# Fitting a helical minibinder to a Sphingomonas response regulator

A surface that mixes charged and greasy groups poses a chemical problem: a binder has to cover the nonpolar parts without cutting the charges off from water or a partner. The site considered here, on a DNA-binding NarL/FixJ family response regulator from Sphingomonas, sets acidic side chains and an arginine among aromatic and aliphatic ones.

The target sequence is: MTELTLKGCSILVVEDEYLLAEELSAALAAESVQVVGPAATVEQGTAFLRDTPRLNGAILDVNLRGEPVFDLADMLAEQGVPFMFTTGYDASIIPDRFTHVARYEKPLRMSQIIKTMGQLSYDMKV

The starting binder, 64 residues long, is: SVDVKKLAKELLDFARKYAGKLGKEETAIRKSEANRVAFEHAPKMSPEEREFMKDVMREVNDIL

In silico complex, binder last:
């Protein structure tokens, strides 16, 4: 059984809830991930993407307050960076172009997030 | 450096000011404001201060 690992990956976190952003960052750091961000806005996330030439993955909150995250998701897809969505209590309509993208409803299980990102980021390392 | 005890008091006082007084949309706005303040100060915090602030923000979220 091949173990999937995030060690050595750079992963962008876009999440505007402080507690959750810190919990995600801590869970990723425990896996030896270089956490990029966390970014609380689409603007901050876009700046991190621009400034991080070897981003291996991203975790994007669909329910980011104020701005849709989907323009950032398009930029990630264009650059071949794998990503996943997290969703909140209010079901947001995720555009059809992202129907293949992994998504998890809050409250999040950190072990499942780590497993999913490991699978996505492993494909990048090949 | 940030005084995390002073920041915690300010965030909790903010949350208690609005406890039980807001509709759903205004609650979301106030939660967003509290989170922005916490995010603004986080880069200056030690790991121990960040753990403390996680507990503070958990309580803020529960109050609002």
């Amino acid at each position: 059984m091949t173990e999937l690992t995030l060690k050595g990956c750079s992963i962008l976190v876009v999440e505007d809830e402080y507690l959750l952003a810190e919990e995600l960052s801590a869970a990723l750091a425990a896996e030896s991930v270089q956490v990029v961000g966390p970014a609380a806005t689409v603007e901050q996330g876009t700046a991190f993407l621009r400034d991080t030439p070897r981003l291996n993955g991203a975790i994007l909150d669909v329910n980011l307050r104020g701005e849709p995250v989907f323009d950032l998701a398009d930029m990630l897809a264009e650059q071949g960076v794998p990503f996943m969505f997290t969703t909140g209590y209010d079901a947001s309509i995720i555009p059809d172009r992202f129907t293949h993208v992994a998504r998890y409803e809050k409250p999040l299980r950190m072990s499942q997030i780590i497993k999913t990102m490991g699978q996505l980021s492993y494909d990048m390392k090949v | 450096s940030v005084d995390v005890k002073k920041l915690a008091k300010e965030l909790l006082d903010f949350a208690r000011k609005y406890a039980g007084k807001l509709g759903k949309e205004e609650t979301a706005i106030r939660k967003s404001e509290a989170n922005r303040v916490a995010f603004e100060h986080a880069p200056k915090m030690s790991p121990e201060e960040r753990e403390f602030m996680k507990d503070v923000m958990r309580e803020v979220n529960d109050i609002l």

All structures here are computed, so every effect on binding is a prediction rather than a measurement. Each round makes one or two swaps in the reference, meaning the best design so far, and is judged against it.

## Helix 3 and the binder's periphery

Round 1 swaps A to V at position 42 and K to R at position 54, and the variant is predicted to bind worse. In the reference, binder A42 on helix 2 grazes target Y18, while K54 on helix 3 lies against target L19 and E22. Both replacements are bulkier, so crowding is plausible, but the variant cannot be placed reliably on the target and neither swap can be singled out. Both are dropped.

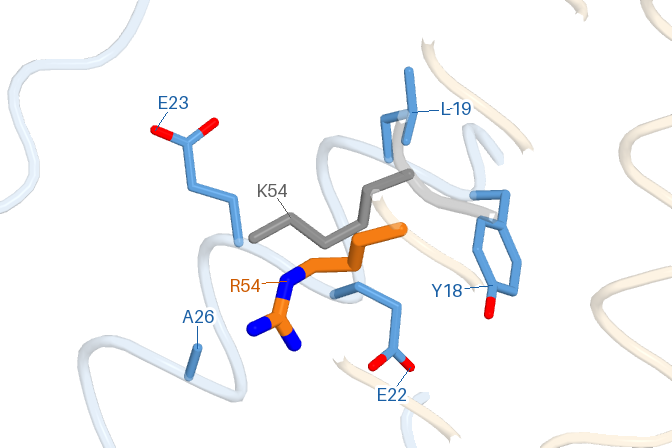
K to R at position 54 is shown near target Y18, L19, E22 and E23, with the old side chain gray, the new one orange and target residues blue. Each close-up shows one of several predicted models, with close polar atoms joined by dashes; the discussion ignores those that don't recur across predictions.

Round 2 combines E to K at position 51 with M to L at position 53, and the prediction is essentially unchanged. Position 51 on helix 3 makes no lasting contact with either charge. At position 53, leucine rests on target Y18 as methionine does, suggesting that either nonpolar side chain serves. The starting design remains the reference.

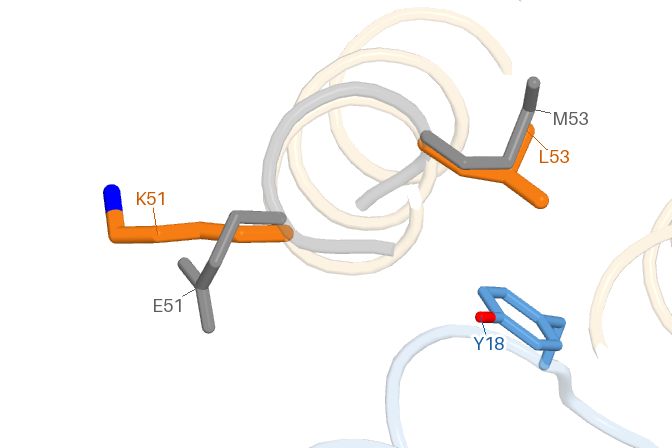
M to L at position 53 and E to K at position 51 are shown with target Y18.

Round 3, L to V at position 22, also comes out about level in the prediction. Neither side chain at this binder loop position steadily engages the target. Elsewhere, the salt bridge from binder E25 to target R65 disappears, hinting that this charge pair contributes little. The swap is not kept.

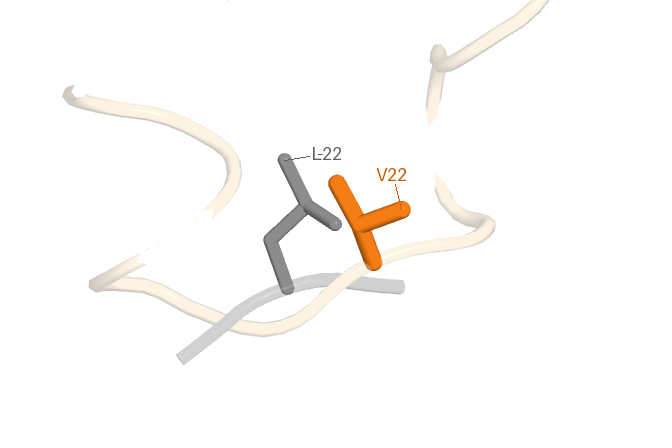
L to V at position 22 is shown, with no target residue near enough to draw.

## Helix 2 and the surface around target Y18

In round 4, A to W at position 28 and N to W at position 35 are together expected to hurt greatly. Binder A28 only brushes target R65, but binder N35 sits against target E17 and hydrogen bonds to the backbone of Y18. Such a bond needs a close approach, which large indole rings may prevent. The variant has no dependable bound structure to check this against, and it is discarded.

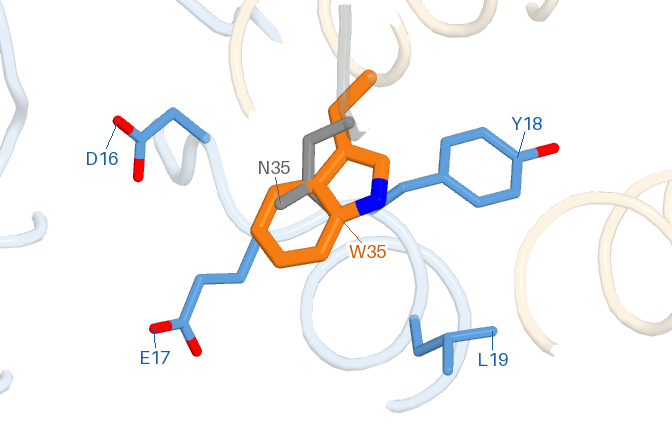
N to W at position 35 is shown beside target D16, E17, Y18 and L19.

Round 5 swaps F to L at position 39 and M to F at position 57, and the pair comes out ahead in the prediction. Binder L39 keeps the old contacts with target D16, Y18, A21 and A40, while trading E17 for P38. On helix 3, F57 reaches target L19 as well as Y18. Binder R36 also settles against target A40 and T41, and binder R50 against target E22. A smaller residue at 39 may let helix 2 seat more closely, although the swaps are not tested apart. Both enter the reference.

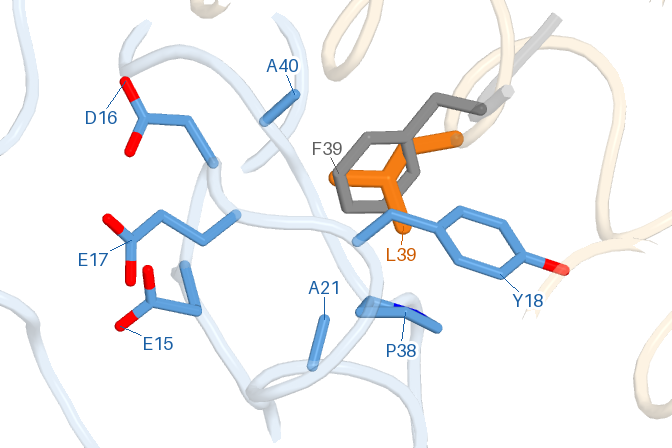
F to L at position 39 is shown among target D16, E17, Y18, A21, P38 and A40.

Round 6, with R to A at position 36 and R to Q at position 50, is predicted to bind much worse. Binder R36 lies along target A40 and T41 and hydrogen bonds to the backbone of target R65; alanine holds none of these contacts. Binder R50 makes a salt bridge with target E22 and a backbone hydrogen bond with Y18, whereas neutral glutamine hardly reaches either. Either loss could account for the result, and both arginines stay.

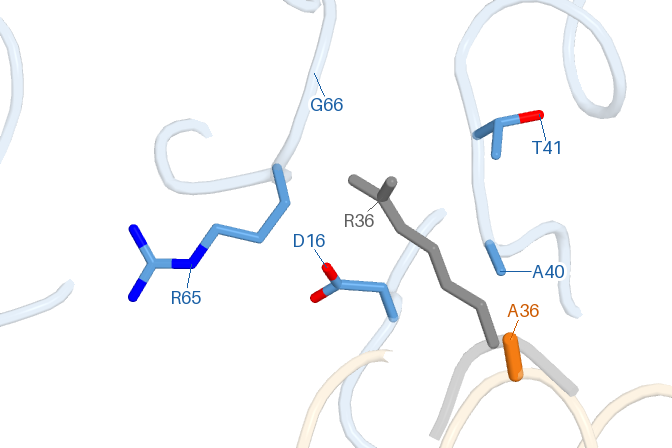
R to A at position 36 is shown with target A40, T41 and R65.

Round 7 swaps A to P at position 38 and falls far behind in the prediction. The binder's alanine puts its methyl group against target Y18. Proline lacks the amide hydrogen that a helix uses for hydrogen bonding, so it probably distorts helix 2 just where it meets the target. No convincing complex emerges, and alanine is retained.

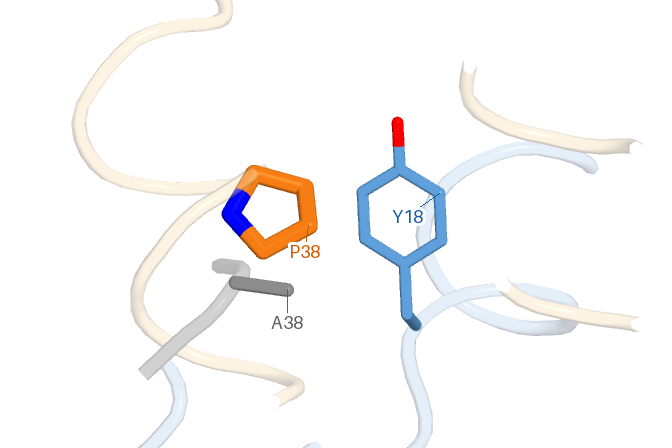
A to P at position 38 is shown next to target Y18.

Round 8 pairs E to D at position 40 with R to K at position 58, and is expected to hurt. Binder E40 only skims target Q44, whereas aspartate hydrogen bonds to it. Lysine at 58 leans on target L19 as arginine does, while binder K54 loses touch with target Y18. With charges preserved and a hydrogen bond gained, the contacts do not clearly explain the setback. The reference stands.

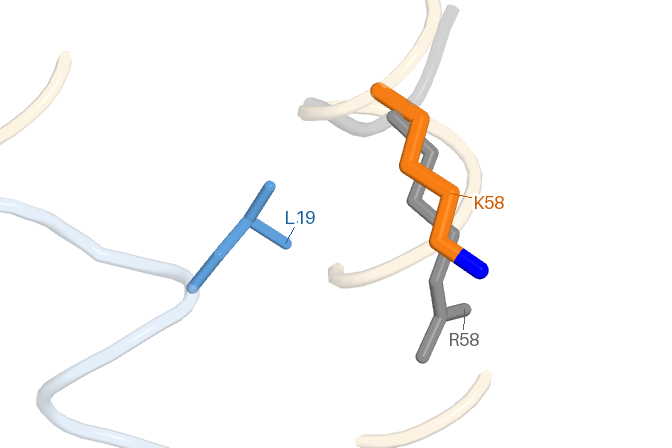
R to K at position 58 is shown with target L19.

Round 9 makes one swap, L to V at position 39, and is predicted to bind much better. Valine touches the same target residues as leucine: D16, Y18, A21, P38 and A40. The difference lies along helix 2, where binder E40 gains a backbone hydrogen bond with target Q44, binder A42 meets target P38, and binder P43 meets target G37, though binder R36 leaves target A40. The shorter side chain seems to fill the same hollow while letting its neighbours draw closer. V39 is carried forward.

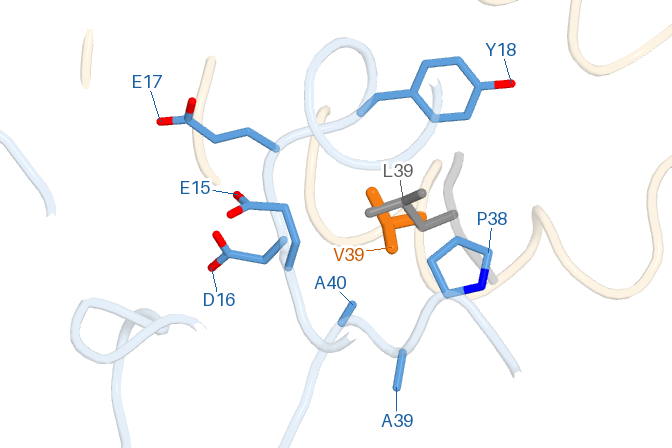
L to V at position 39 is shown among target D16, Y18, P38, A39 and A40.

In round 10, A to I at position 38 and R to A at position 58 come out far behind in the prediction. Isoleucine adds branched bulk where alanine already meets target Y18, and alanine at 58 removes the long chain that covers target L19. Crowding, lost packing or both could be responsible, but the variant's placement is too uncertain to tell. Neither swap is kept.

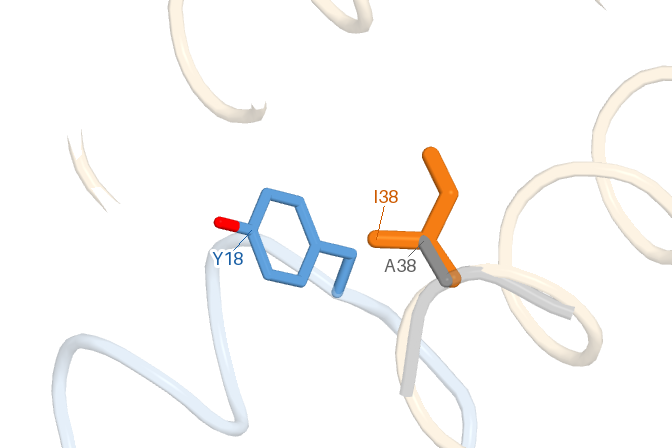
A to I at position 38 is shown beside target Y18.

## The target loops bearing T41 and R65

Round 11 swaps S to Y at position 32 and R to L at position 36, a combination expected to hurt badly. Binder S32 hydrogen bonds to target R65; tyrosine lies against target D16 and R65 without that bond. Leucine at 36 cannot bond to the R65 backbone and scarcely reaches target A40 and T41. Further along, binder V39 trades target A21 for A39, and binder E40 loses its bond with target Q44. Added nonpolar surface apparently fails to replace the polar links, and the reference is unchanged.

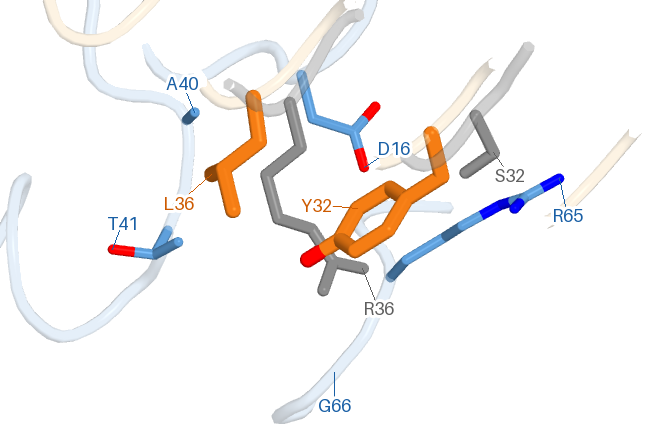
R to L at position 36 and S to Y at position 32 are shown with target D16, A40, T41 and R65.

Round 12 swaps R to F at position 36 alone, and predicted binding is much worse. The ring makes contact with target A40 and T41, but it has no donor for the backbone of target R65 and no positive charge to offer near target D16. This isolated change suggests that arginine's polar tip matters beyond simple packing. R36 stays.

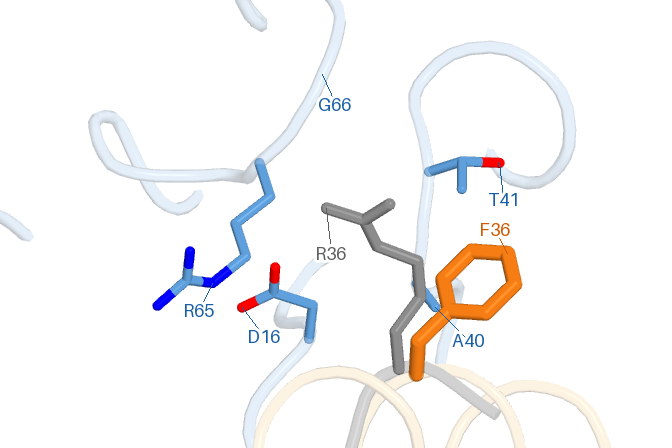
R to F at position 36 is shown near target D16, A40, T41 and R65.

## The target face from Y18 and L19 across to F48

Round 13, A to Y at position 38 with F to L at position 57, lands far behind in the prediction. In the reference, binder A38 and F57 both lie against target Y18, and F57 also covers target L19. A tyrosine probably cannot fit where a methyl group sits, but without a trustworthy complex the role of each swap is unresolved. Both are dropped.

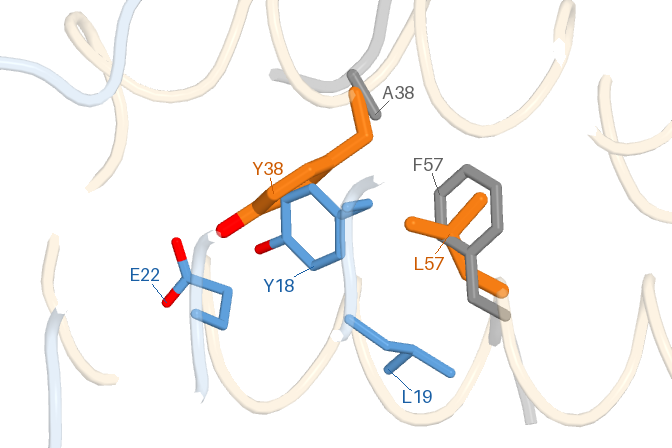
F to L at position 57 and A to Y at position 38 are shown near target Y18, L19 and E22, with the variant overlaid on the earlier design's pose.

Round 14 swaps V to G at position 39 and F to I at position 57, and is predicted to bind much worse. Isoleucine still meets target Y18 and L19. Glycine, however, only grazes the hollow that valine fills, and binder A42 and P43 both come away from target P38. An unfilled space and a more flexible helix are likely causes, though isoleucine may contribute. The reference holds.

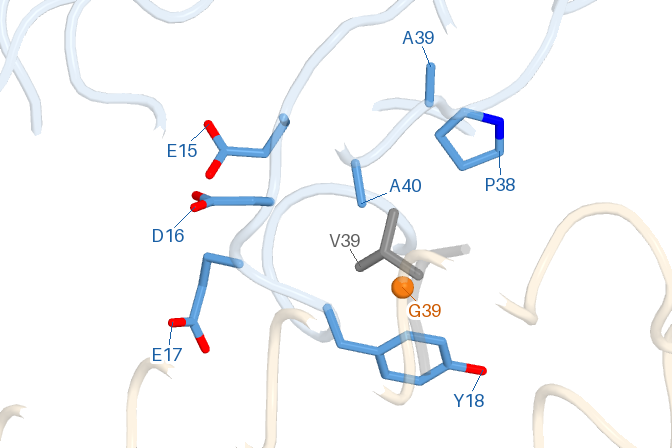
V to G at position 39 is shown among target D16, Y18, P38 and A40.

In round 15, A to I at position 38 and K to R at position 54 are expected to hurt severely. Binder A38 touches target Y18, and binder K54 stretches across target Y18, L19 and E22, so both swaps add bulk around the same ring. The variant finds no reliable binding position and is set aside. Each swap has already appeared in a losing pair, but neither has been tested alone.

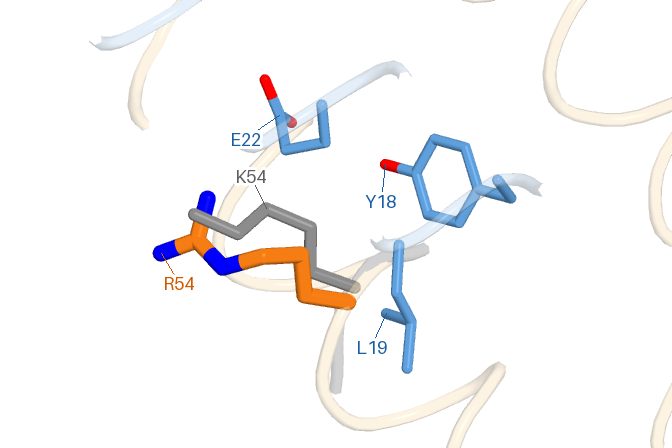
K to R at position 54 is shown with target Y18, L19 and E22.

Round 16 brings V to F at position 2 and P to H at position 43, and the variant is predicted to bind better. Position 2, in a binder loop, has no persistent target contact before or after. Binder P43 touches target G37, P38 and F48, while histidine keeps only F48, so the contacts alone do not explain the gain. Ring-to-ring packing or a more regular helix 2 might help, and an indirect effect of F2 remains possible. Both swaps join the reference.

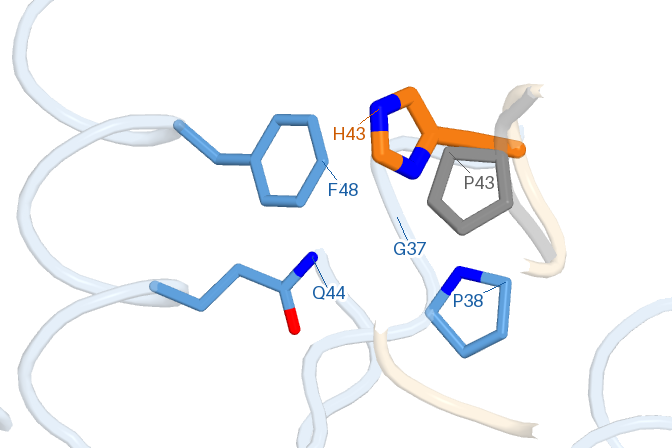
P to H at position 43 is shown beside target G37, P38, Q44 and F48.

Round 17 swaps R to K at position 36 and A to V at position 38, and comes out behind in the prediction. Lysine keeps the contact with target T41 and bonds to the backbone of target R65, a bond that arginine does not show in the current reference. Valine at 38 still meets target Y18, but binder V39 loses target A21. Extra bulk at 38 may nudge the helix outward, though lysine could share the cost. Neither is adopted.

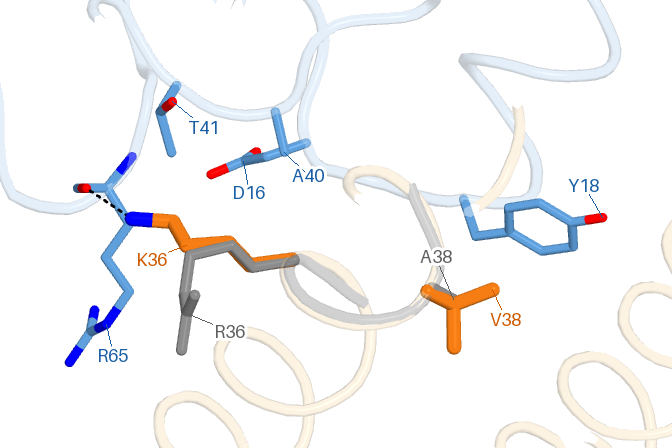
R to K at position 36 and A to V at position 38 are shown with target Y18, T41 and R65.

Round 18, E to A at position 48 with F to M at position 57, leaves predicted binding about the same. Position 48 on helix 3 has no stable target contact in either form. Methionine keeps target Y18 and gives up L19, so the ring's extra reach seems dispensable here. This hints that position 39 drives the gain in round 5. The reference is retained.

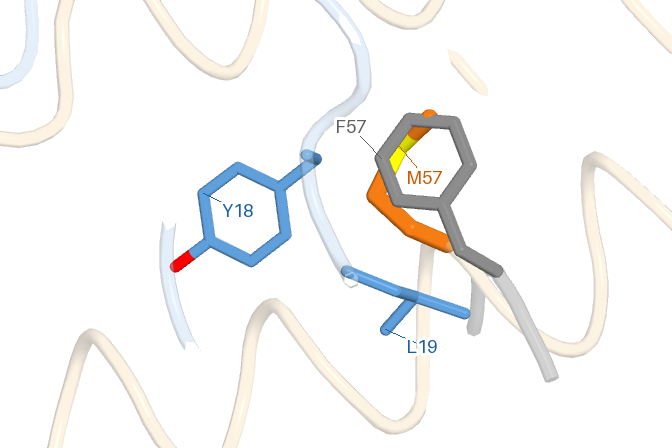
F to M at position 57 is shown next to target Y18 and L19.

## The whole interface

The best design is the one from round 16, which differs from the start by carrying F2, V39, H43 and F57. It is predicted to bind much better than the starting design, and its interface is modelled with confidence.

Its sequence is: SFDVKKLAKELLDFARKYAGKLGKEETAIRKSEANRVAVEHAHKMSPEEREFMKDVFREVNDIL

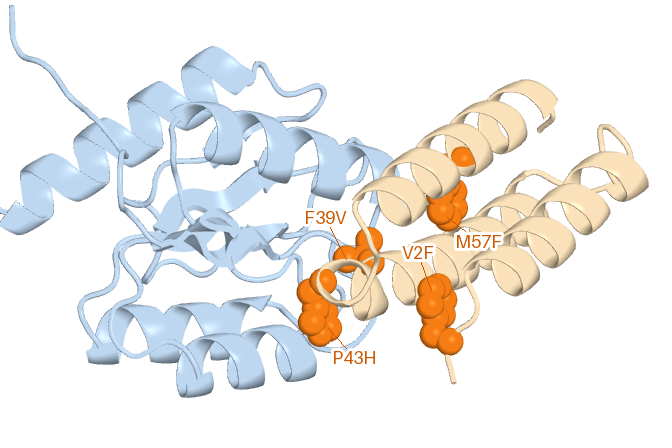
The whole final complex is shown with the target pale blue, the binder pale orange and the side chains that differ from the start as orange spheres.

The predictions favor a binder whose helix 2 lies close to the target. Position 39 prefers a compact nonpolar side chain among target Y18, A21, P38 and A40: valine is far ahead of leucine, while glycine, tested in a pair, fares poorly. Binder position 38 is best left as alanine, since every variant that replaces it falls behind, although only proline is tested alone. Histidine at 43, against target F48, is favored together with binder F2.

Around this centre, the favored designs keep polar partners: binder S32 and R36 toward the target's R65 and T41 loops, binder N35 on the backbone of target Y18, binder E40 at target Q44, and binder R50 paired with target E22. Of these, only R36 is supported by an isolated swap. On helix 3, binder M53, K54, F57 and R58 cover target Y18 and L19, with apparent room for leucine at 53 or methionine at 57. The predictions argue against proline or added bulk at binder position 38, paired tryptophans at 28 and 35, an empty hollow at 39, and nonpolar replacements for R36.